Client: The target is a bacterial octanoyltransferase: MKIEVCHLGRTRYADAWELQRRLFELSLRGVTGDLLLLTEHEPVYTLGKGGDQNHLLASDEELSRDGTEVFRIDRGGDITYHGPGQIVGYPILNLQRHTPDIHKYLRDLEEVIIRALARFNIEGAREGGLTGVWVHGEKIAALGVKVSKWITMHGFALNVNTDLQRFARIIPCGIFHKGVTSMEQILGRNLPLADVEGILSESFSEVFGCTPVTITPDALMERVRSHHQLT

The starting minibinder is: EIELIEAIFLAYVSDEFLAAFREVAEQLEPGEESSFEFEGETYYVDRQDAKENNKDSSDYEYAGWDYINLFDDDGDLLQQAAAR

Folding the sequences together gives this model.
Amino acid sequence: MKIEVCHLGRTRYADAWELQRRLFELSLRGVTGDLLLLTEHEPVYTLGKGGDQNHLLASDEELSRDGTEVFRIDRGGDITYHGPGQIVGYPILNLQRHTPDIHKYLRDLEEVIIRALARFNIEGAREGGLTGVWVHGEKIAALGVKVSKWITMHGFALNVNTDLQRFARIIPCGIFHKGVTSMEQILGRNLPLADVEGILSESFSEVFGCTPVTITPDALMERVRSHHQLT
Amino acid sequence: EIELIEAIFLAYVSDEFLAAFREVAEQLEPGEESSFEFEGETYYVDRQDAKENNKDSSDYEYAGWDYINLFDDDGDLLQQAAAR
């Protein structure tokens, strides 16, 4: 069983979201198998279906001045931040080929990140009652997913070299007292994102029992274009 | 016994919605599916047998529990509960 891994580089959130919707359609039709998209985003705040605008503490004027976009989107969860230095992973899986169990899926995503962090000598943990991966009580990775007809969208965000001050403008998941951290903050050095993406791909493949095969963005876009029939 | 375990898309739910969901969920045998209507919308409920949920280690938090999944009519998963 294989998973195709696509390293998208830095993308605008809206473009990656549209790509996910296209890949969801192809997966539903049986045209494509399981995929893992790995990307960074230009700065953005996203509010999931549980999102409360009051959890975004920055004014519209402040956001406009620094070019930060805001989207209301169809994932689970509240508000979060994506931006340069953060790896965002979007698994497009048909869970019927794995285990059609969202609770397990979320715990498996946490396990992927915990194993990846261990390769850098960082001990990640789960916090009971809270999704995500934590280091010394601070969140290093956030999860937020959508499952439709057992096909997944959205996924996880891991703070590698993330500008953590961006989180000062939000109350993630309504949890006021919990801080955030990054691999850079813990290790005291900047990490090449490609190295971390490579290890995430390996850890993902181990946890989900699959074989990673790299697909280029150009080849993936060609598949989407050649098979997509929208009306 | 039914315990709500993952709320995926519901920011909040009314007591009436939860009562409708629980009534259907309590009647399901493992492997069965059903539906209910609430405020003009149709929701689908299934119950996954506990044996299918115990593929991994005994550490699995809800090992031995059936899962009950709630979907809207687009097939979006809204809520998961556990039952025993």

Consultant: Every structure and binding outcome here comes from prediction, not measurement.

Client: The first trial is Tyr62→Arg, in a binder loop. How does it fare?

Consultant: It ranks about level with the start, which stays in place. Tyr62 rests against the target's helical His103, whereas arginine finds no lasting partner, so this ring contact appears dispensable.

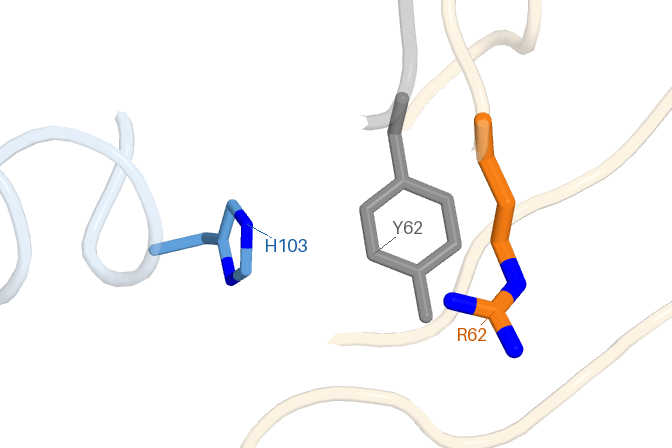
Tyr62→Arg beside target His103, with the old side chain gray, the new one orange and target residues blue. Here and below, any dashes link polar atoms that lie close in one sampled model; only those that persist from model to model count as bonds in the text.

Client: What about Tyr60→Asp, nearby?

Consultant: The ranking is again essentially unchanged, and the start is retained. Tyr60 also lies against target His103, and aspartate gives that up. Several binder residues surround this histidine, which may cushion the loss of one.

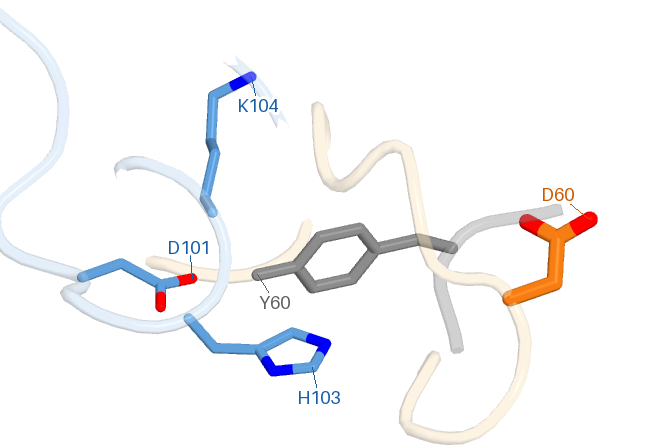
Tyr60→Asp with target Asp101, His103 and Lys104.

Client: And the loop replacements Ile5→Gln and Tyr62→Ser together?

Consultant: The pair ranks far worse than the start. Both original side chains touch target His103, and the variant cannot be placed reliably on the target. The tolerance of Arg62 casts suspicion on position 5, but serine or the combined loss could also be responsible.

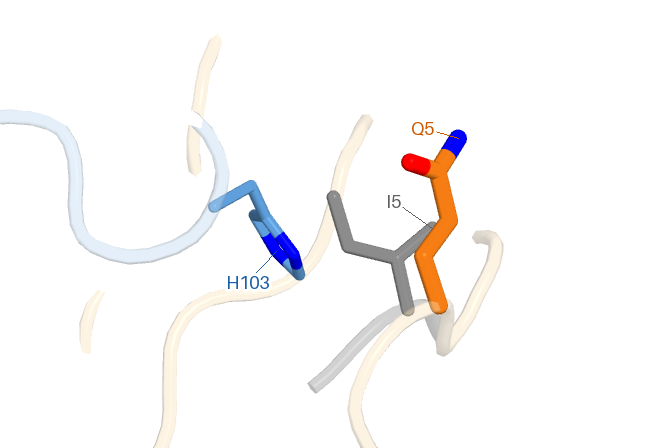
Ile5→Gln next to target His103.

Client: How does Glu6→Asn do, in the binder's N-terminal loop?

Consultant: It underperforms badly in silico. Glu6 hydrogen-bonds to target His103, leans on His103 and Leu106, and forms a salt bridge with Arg107. With asparagine, no dependable binding mode emerges. A shorter, neutral side chain probably suits this positively charged stretch of helix poorly.

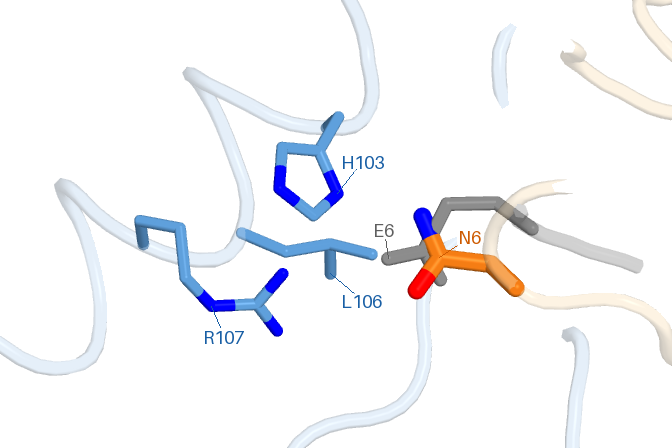
Glu6→Asn laid onto the earlier design's pose, with target His103, Leu106 and Arg107.

Client: What happens with Leu77→Arg, in the loop between binder strands 4 and 5?

Consultant: The design ranks much worse. Leu77 nestles against target Ile102, Val147 and Trp150, and its backbone hydrogen-bonds to that of Val147. The arginine variant has no convincing placement, plausibly because it brings a charge to a hydrophobic patch.

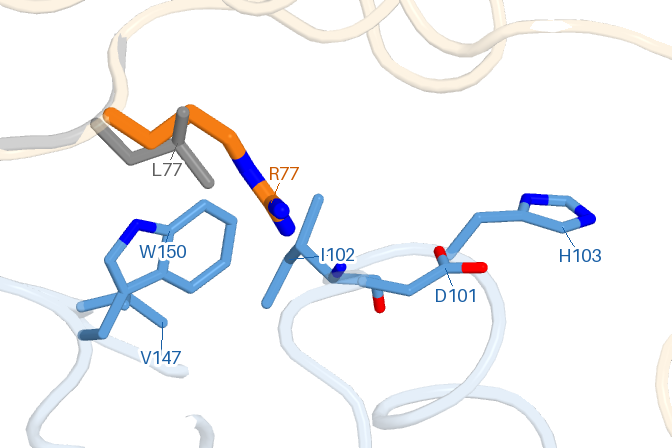
Leu77→Arg overlaid on the earlier pose, with target Ile102, Val147 and Trp150.

Client: And Ala7→Asp, in the N-terminal loop?

Consultant: It outperforms the start in silico and becomes the best design so far. Neither alanine nor aspartate holds a steady target contact here, although binder Tyr67 gains a hydrogen bond to target Asp101. Extra negative charge near target Arg107 might help, but the contacts do not directly explain the gain.

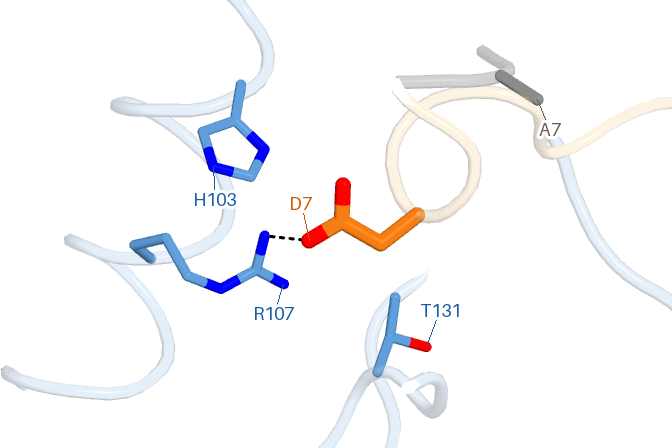
Ala7→Asp with target His103, Arg107 and Thr131, the old binder laid onto the new pose.

Client: With Asp7 carried forward, what does the adjacent Ile8→Asp do?

Consultant: It ranks far worse than the best design so far. Ile8 sits against target Ile102, whereas aspartate only grazes target Thr131. The likely cost is the lost hydrophobic pairing, which a carboxylate cannot supply.

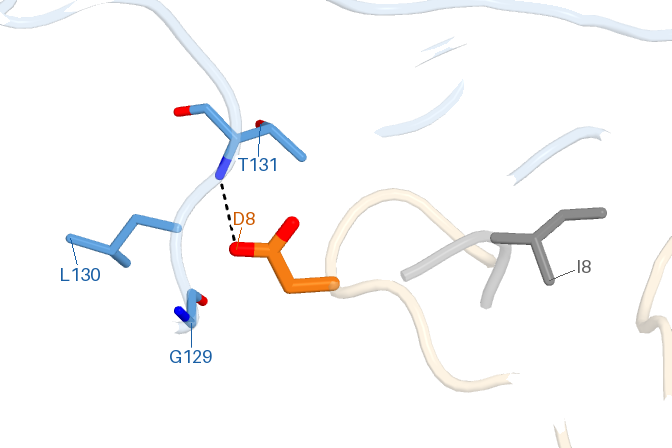
Ile8→Asp with target Gly129, Leu130 and Thr131, the old binder laid onto the new pose.

Client: How about Gln80→Arg, on binder strand 5?

Consultant: This replacement underperforms by a wide margin in silico. Gln80 contacts target Ile102, and in the starting model it also hydrogen-bonds to the backbone of target His103. Arginine leaves the binder's position uncertain. It may be too long, or its charge unwelcome beside the isoleucine.

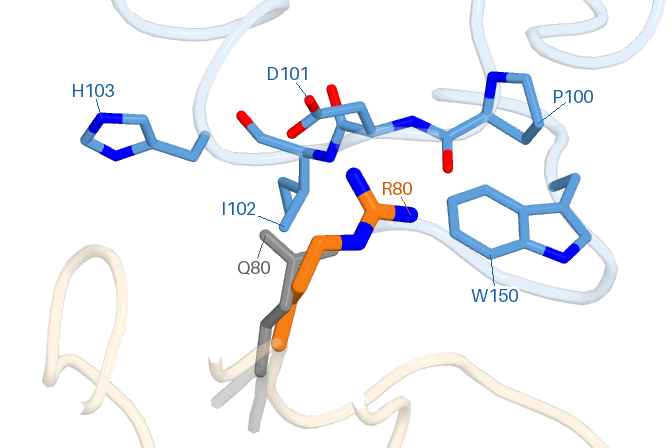
Gln80→Arg overlaid on the earlier pose, with target residues including Ile102, His103 and Trp150.

Client: What does the loop replacement Leu10→His do?

Consultant: The ranking hardly moves, so leucine stays. Leu10 only brushes target Gly50 and Gly77, and histidine makes no persistent contact. The position seems peripheral.

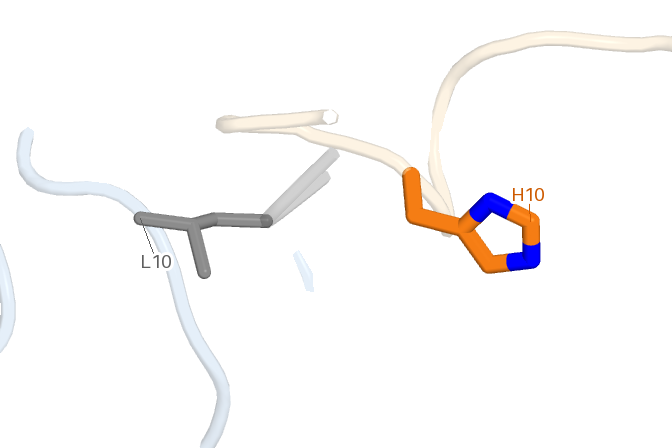
Leu10→His, the old binder laid onto the new pose, with no target residue close enough to draw.

Client: And Tyr67→Leu, on binder strand 4?

Consultant: It ranks better, and Leu67 joins Asp7 in the best design so far. Tyrosine touches and hydrogen-bonds to target Asp101, while leucine keeps only the packing. Meanwhile, binder Phe9 gains contacts with target Asp74, Arg75 and Lys146. The smaller side chain may let the binder settle differently, outweighing the lost hydrogen bond.

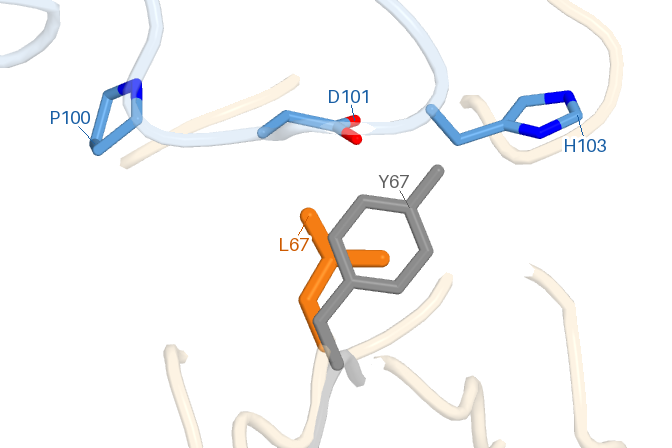
Tyr67→Leu beside target Pro100, Asp101 and His103.

Client: What comes of Asp74→Phe with Leu77→Asp, both in one binder loop?

Consultant: Together they rank far worse. Binder Asp74 only skims target Ser148 and Lys149, while Leu77 covers target Ile102, Val147 and Trp150. The variant yields no trustworthy arrangement. As with Arg77, a charge on that hydrophobic patch is a plausible cause, though Phe74 may contribute.

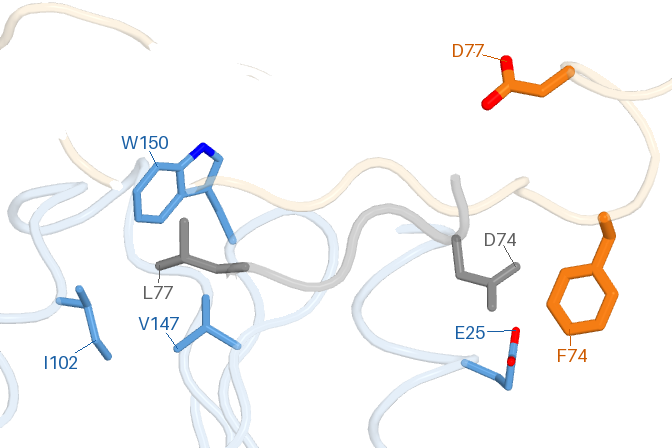
Asp74→Phe and Leu77→Asp overlaid on the earlier pose, with target Glu25, Ile102, Val147 and Trp150.

Client: How does Phe9→Glu fare, in the N-terminal loop?

Consultant: It roughly ties with the best design so far and is not kept. Phe9 lies against target Lys49, Asp74, Arg75, Gly76 and Lys146. Glutamate instead makes a backbone-to-backbone hydrogen bond with target Gly77.

Neighboring contacts shift too. Binder Glu6 lets go of target Ile102 and His103, binder Ile8 meets His103, and binder Asp7 gains a hydrogen bond to His103 and a salt bridge to target Arg107. These gains may offset the losses.

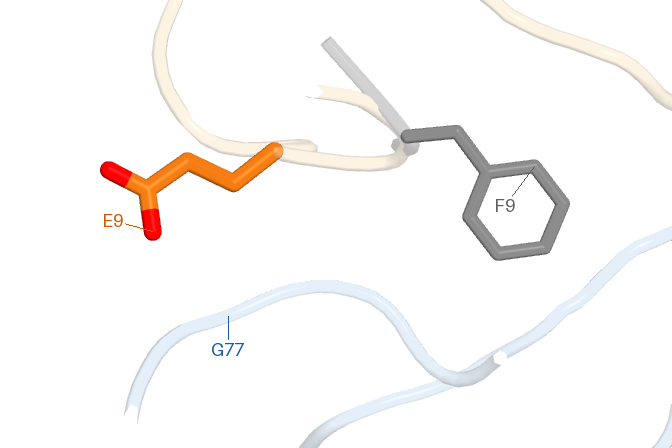
Phe9→Glu with target Gly77, the old binder laid onto the new pose.

Client: And Gly75→Tyr, in the loop after strand 4?

Consultant: In silico, it underperforms heavily. The backbone of Gly75 hydrogen-bonds to that of target Lys149, and with tyrosine the binder has no well-defined seat. Glycine may allow a loop shape or close approach that a bulky residue cannot.

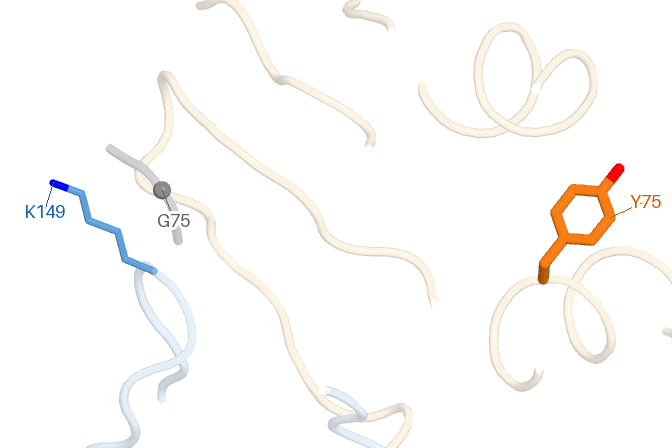
Gly75→Tyr overlaid on the earlier pose, beside target Lys149.

Client: What if Phe9→Glu comes with another loop replacement, Asn53→Arg?

Consultant: The ranking stays about the same, and neither is carried forward. Glu9 again trades the ring's packing for a backbone bond to target Gly77, with the same shifts at binder positions 6 to 8. Asn53 lightly touches target Thr99 and Pro100, and arginine merely grazes target Asp101. Compared with Glu9 alone, Arg53 seems to add little.

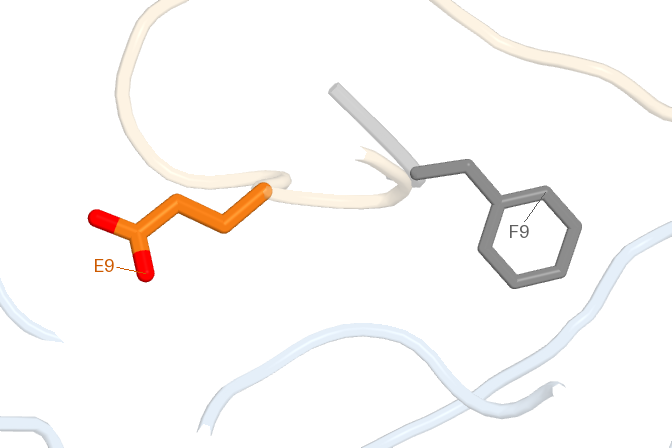
Phe9→Glu, the old binder laid onto the new pose, with no target residue near enough to draw.

Client: How about Lys55→Ser with Asp59→Tyr, both at loop positions?

Consultant: The pair outperforms the best design so far in silico, and both are kept. Neither original residue has a steady target contact. Ser55 now rests against target Lys104, while Tyr59 spreads over target Arg107, Asp108, Glu111 and Arg126 and hydrogen-bonds to Asp108. Binder Asp7 also engages target His103 and Arg107, as binder Glu6 leaves Ile102 and His103.

Tyrosine offers a broad ring and a polar hydroxyl, which may suit this charged surface, and removing Lys55 may ease repulsion from target Lys104. The two replacements cannot be credited separately.

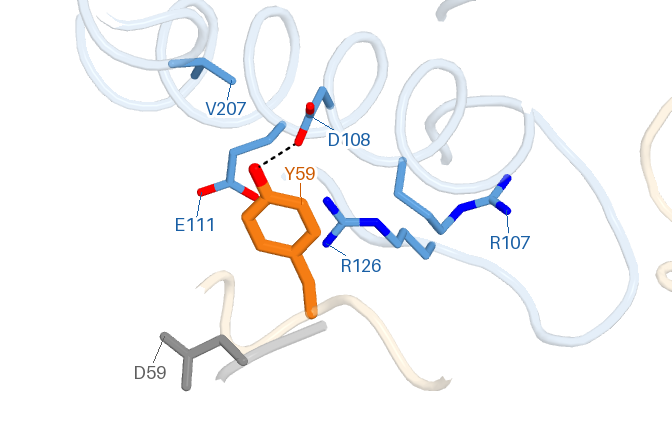
Asp59→Tyr with target Arg107, Asp108, Glu111 and Arg126, the old binder laid onto the new pose.

Client: On that background, what does Phe9→Lys do?

Consultant: It ranks far worse. Here Phe9 contacts target Gly76 and Ile102, and the lysine variant cannot be positioned with confidence. Since glutamate is tolerated, albeit on an earlier background, losing the ring may not be the whole story. Repulsion from target Lys49 and Lys146 would fit both results.

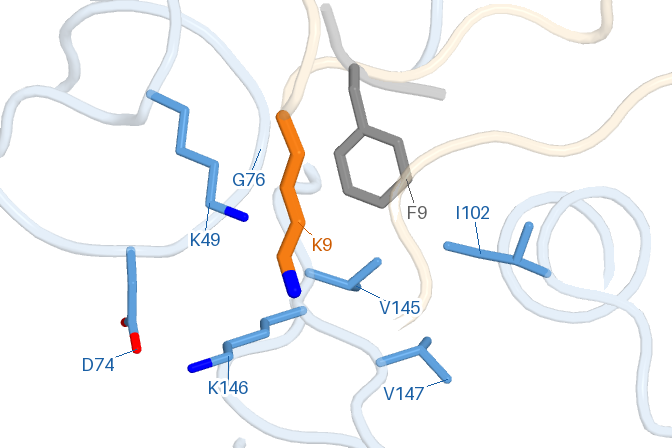
Phe9→Lys overlaid on the earlier pose, with target residues including Lys49, Gly76, Ile102 and Lys146.

Client: And Phe9→Lys together with Asn53→Tyr?

Consultant: This also underperforms severely in silico. Asn53 has only glancing contact with target Thr99 and Asp101, Phe9 again starts against target Gly76 and Ile102, and no reliable complex emerges once they are replaced. Lys9 alone is enough for a large drop, and Tyr53 does not rescue it.

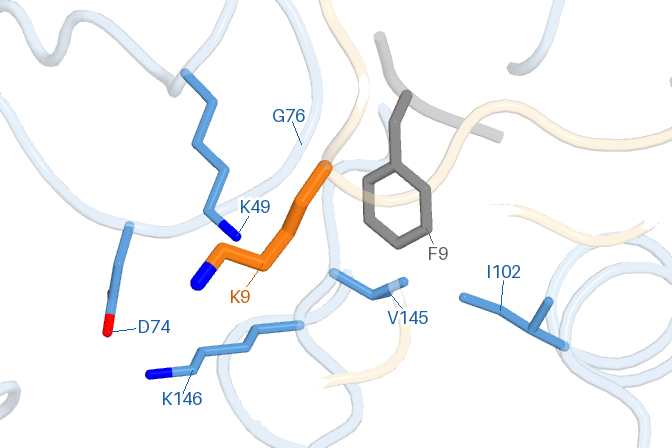
Phe9→Lys from the paired variant, overlaid on the earlier pose near target Lys49, Gly76, Ile102 and Lys146.

Client: Which design is best overall?

Consultant: The one carrying Ala7→Asp, Lys55→Ser, Asp59→Tyr and Tyr67→Leu. It ranks far better than the start, and its interface is predicted with confidence.

Its sequence is: EIELIEDIFLAYVSDEFLAAFREVAEQLEPGEESSFEFEGETYYVDRQDAKENNSDSSYYEYAGWDLINLFDDDGDLLQQAAAR

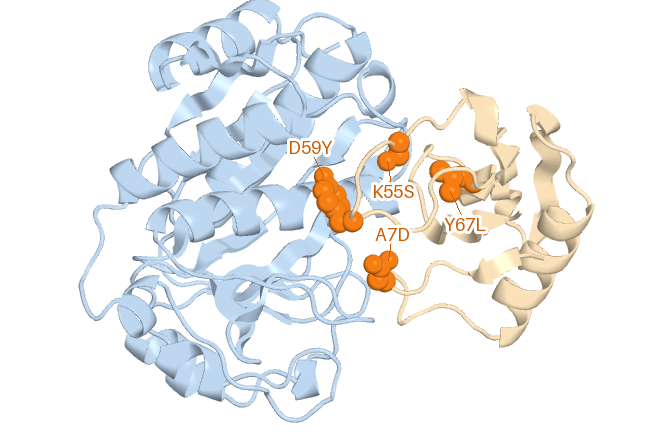
The whole final complex, with the target pale blue, the binder pale orange and side chains that differ from the start as orange spheres.

Client: What does this target want from a binder?

Consultant: The predictions favor hydrophobic cover for target Ile102, Val147 and Trp150, especially from binder Ile8 and Leu77, with neutral Gln80 alongside. Binder Asn69 and Phe71 also touch Trp150, though neither is varied. Along the target's Lys146 to Lys149 stretch, the models favor glycine at binder position 75 for backbone pairing. Binder Asp76, also unvaried, forms a salt bridge to Lys146 and a hydrogen bond to Ser148.

Around target His103 and Arg107, they favor an acidic side chain in the binder's N-terminal loop, a role filled by Glu6 at the start and Asp7 in the best design. They also prefer leucine to tyrosine at binder position 67, and Ser55 with Tyr59 to extend contact along the target helix. Binder positions 10, 60 and 62 each tolerate the single replacement tried.

The changes to avoid, on these predictions, are charge at binder position 77, aspartate at 8, positive charge at 9 or 80, bulk at 75, asparagine at 6 in the starting background, and Gln5 combined with Ser62.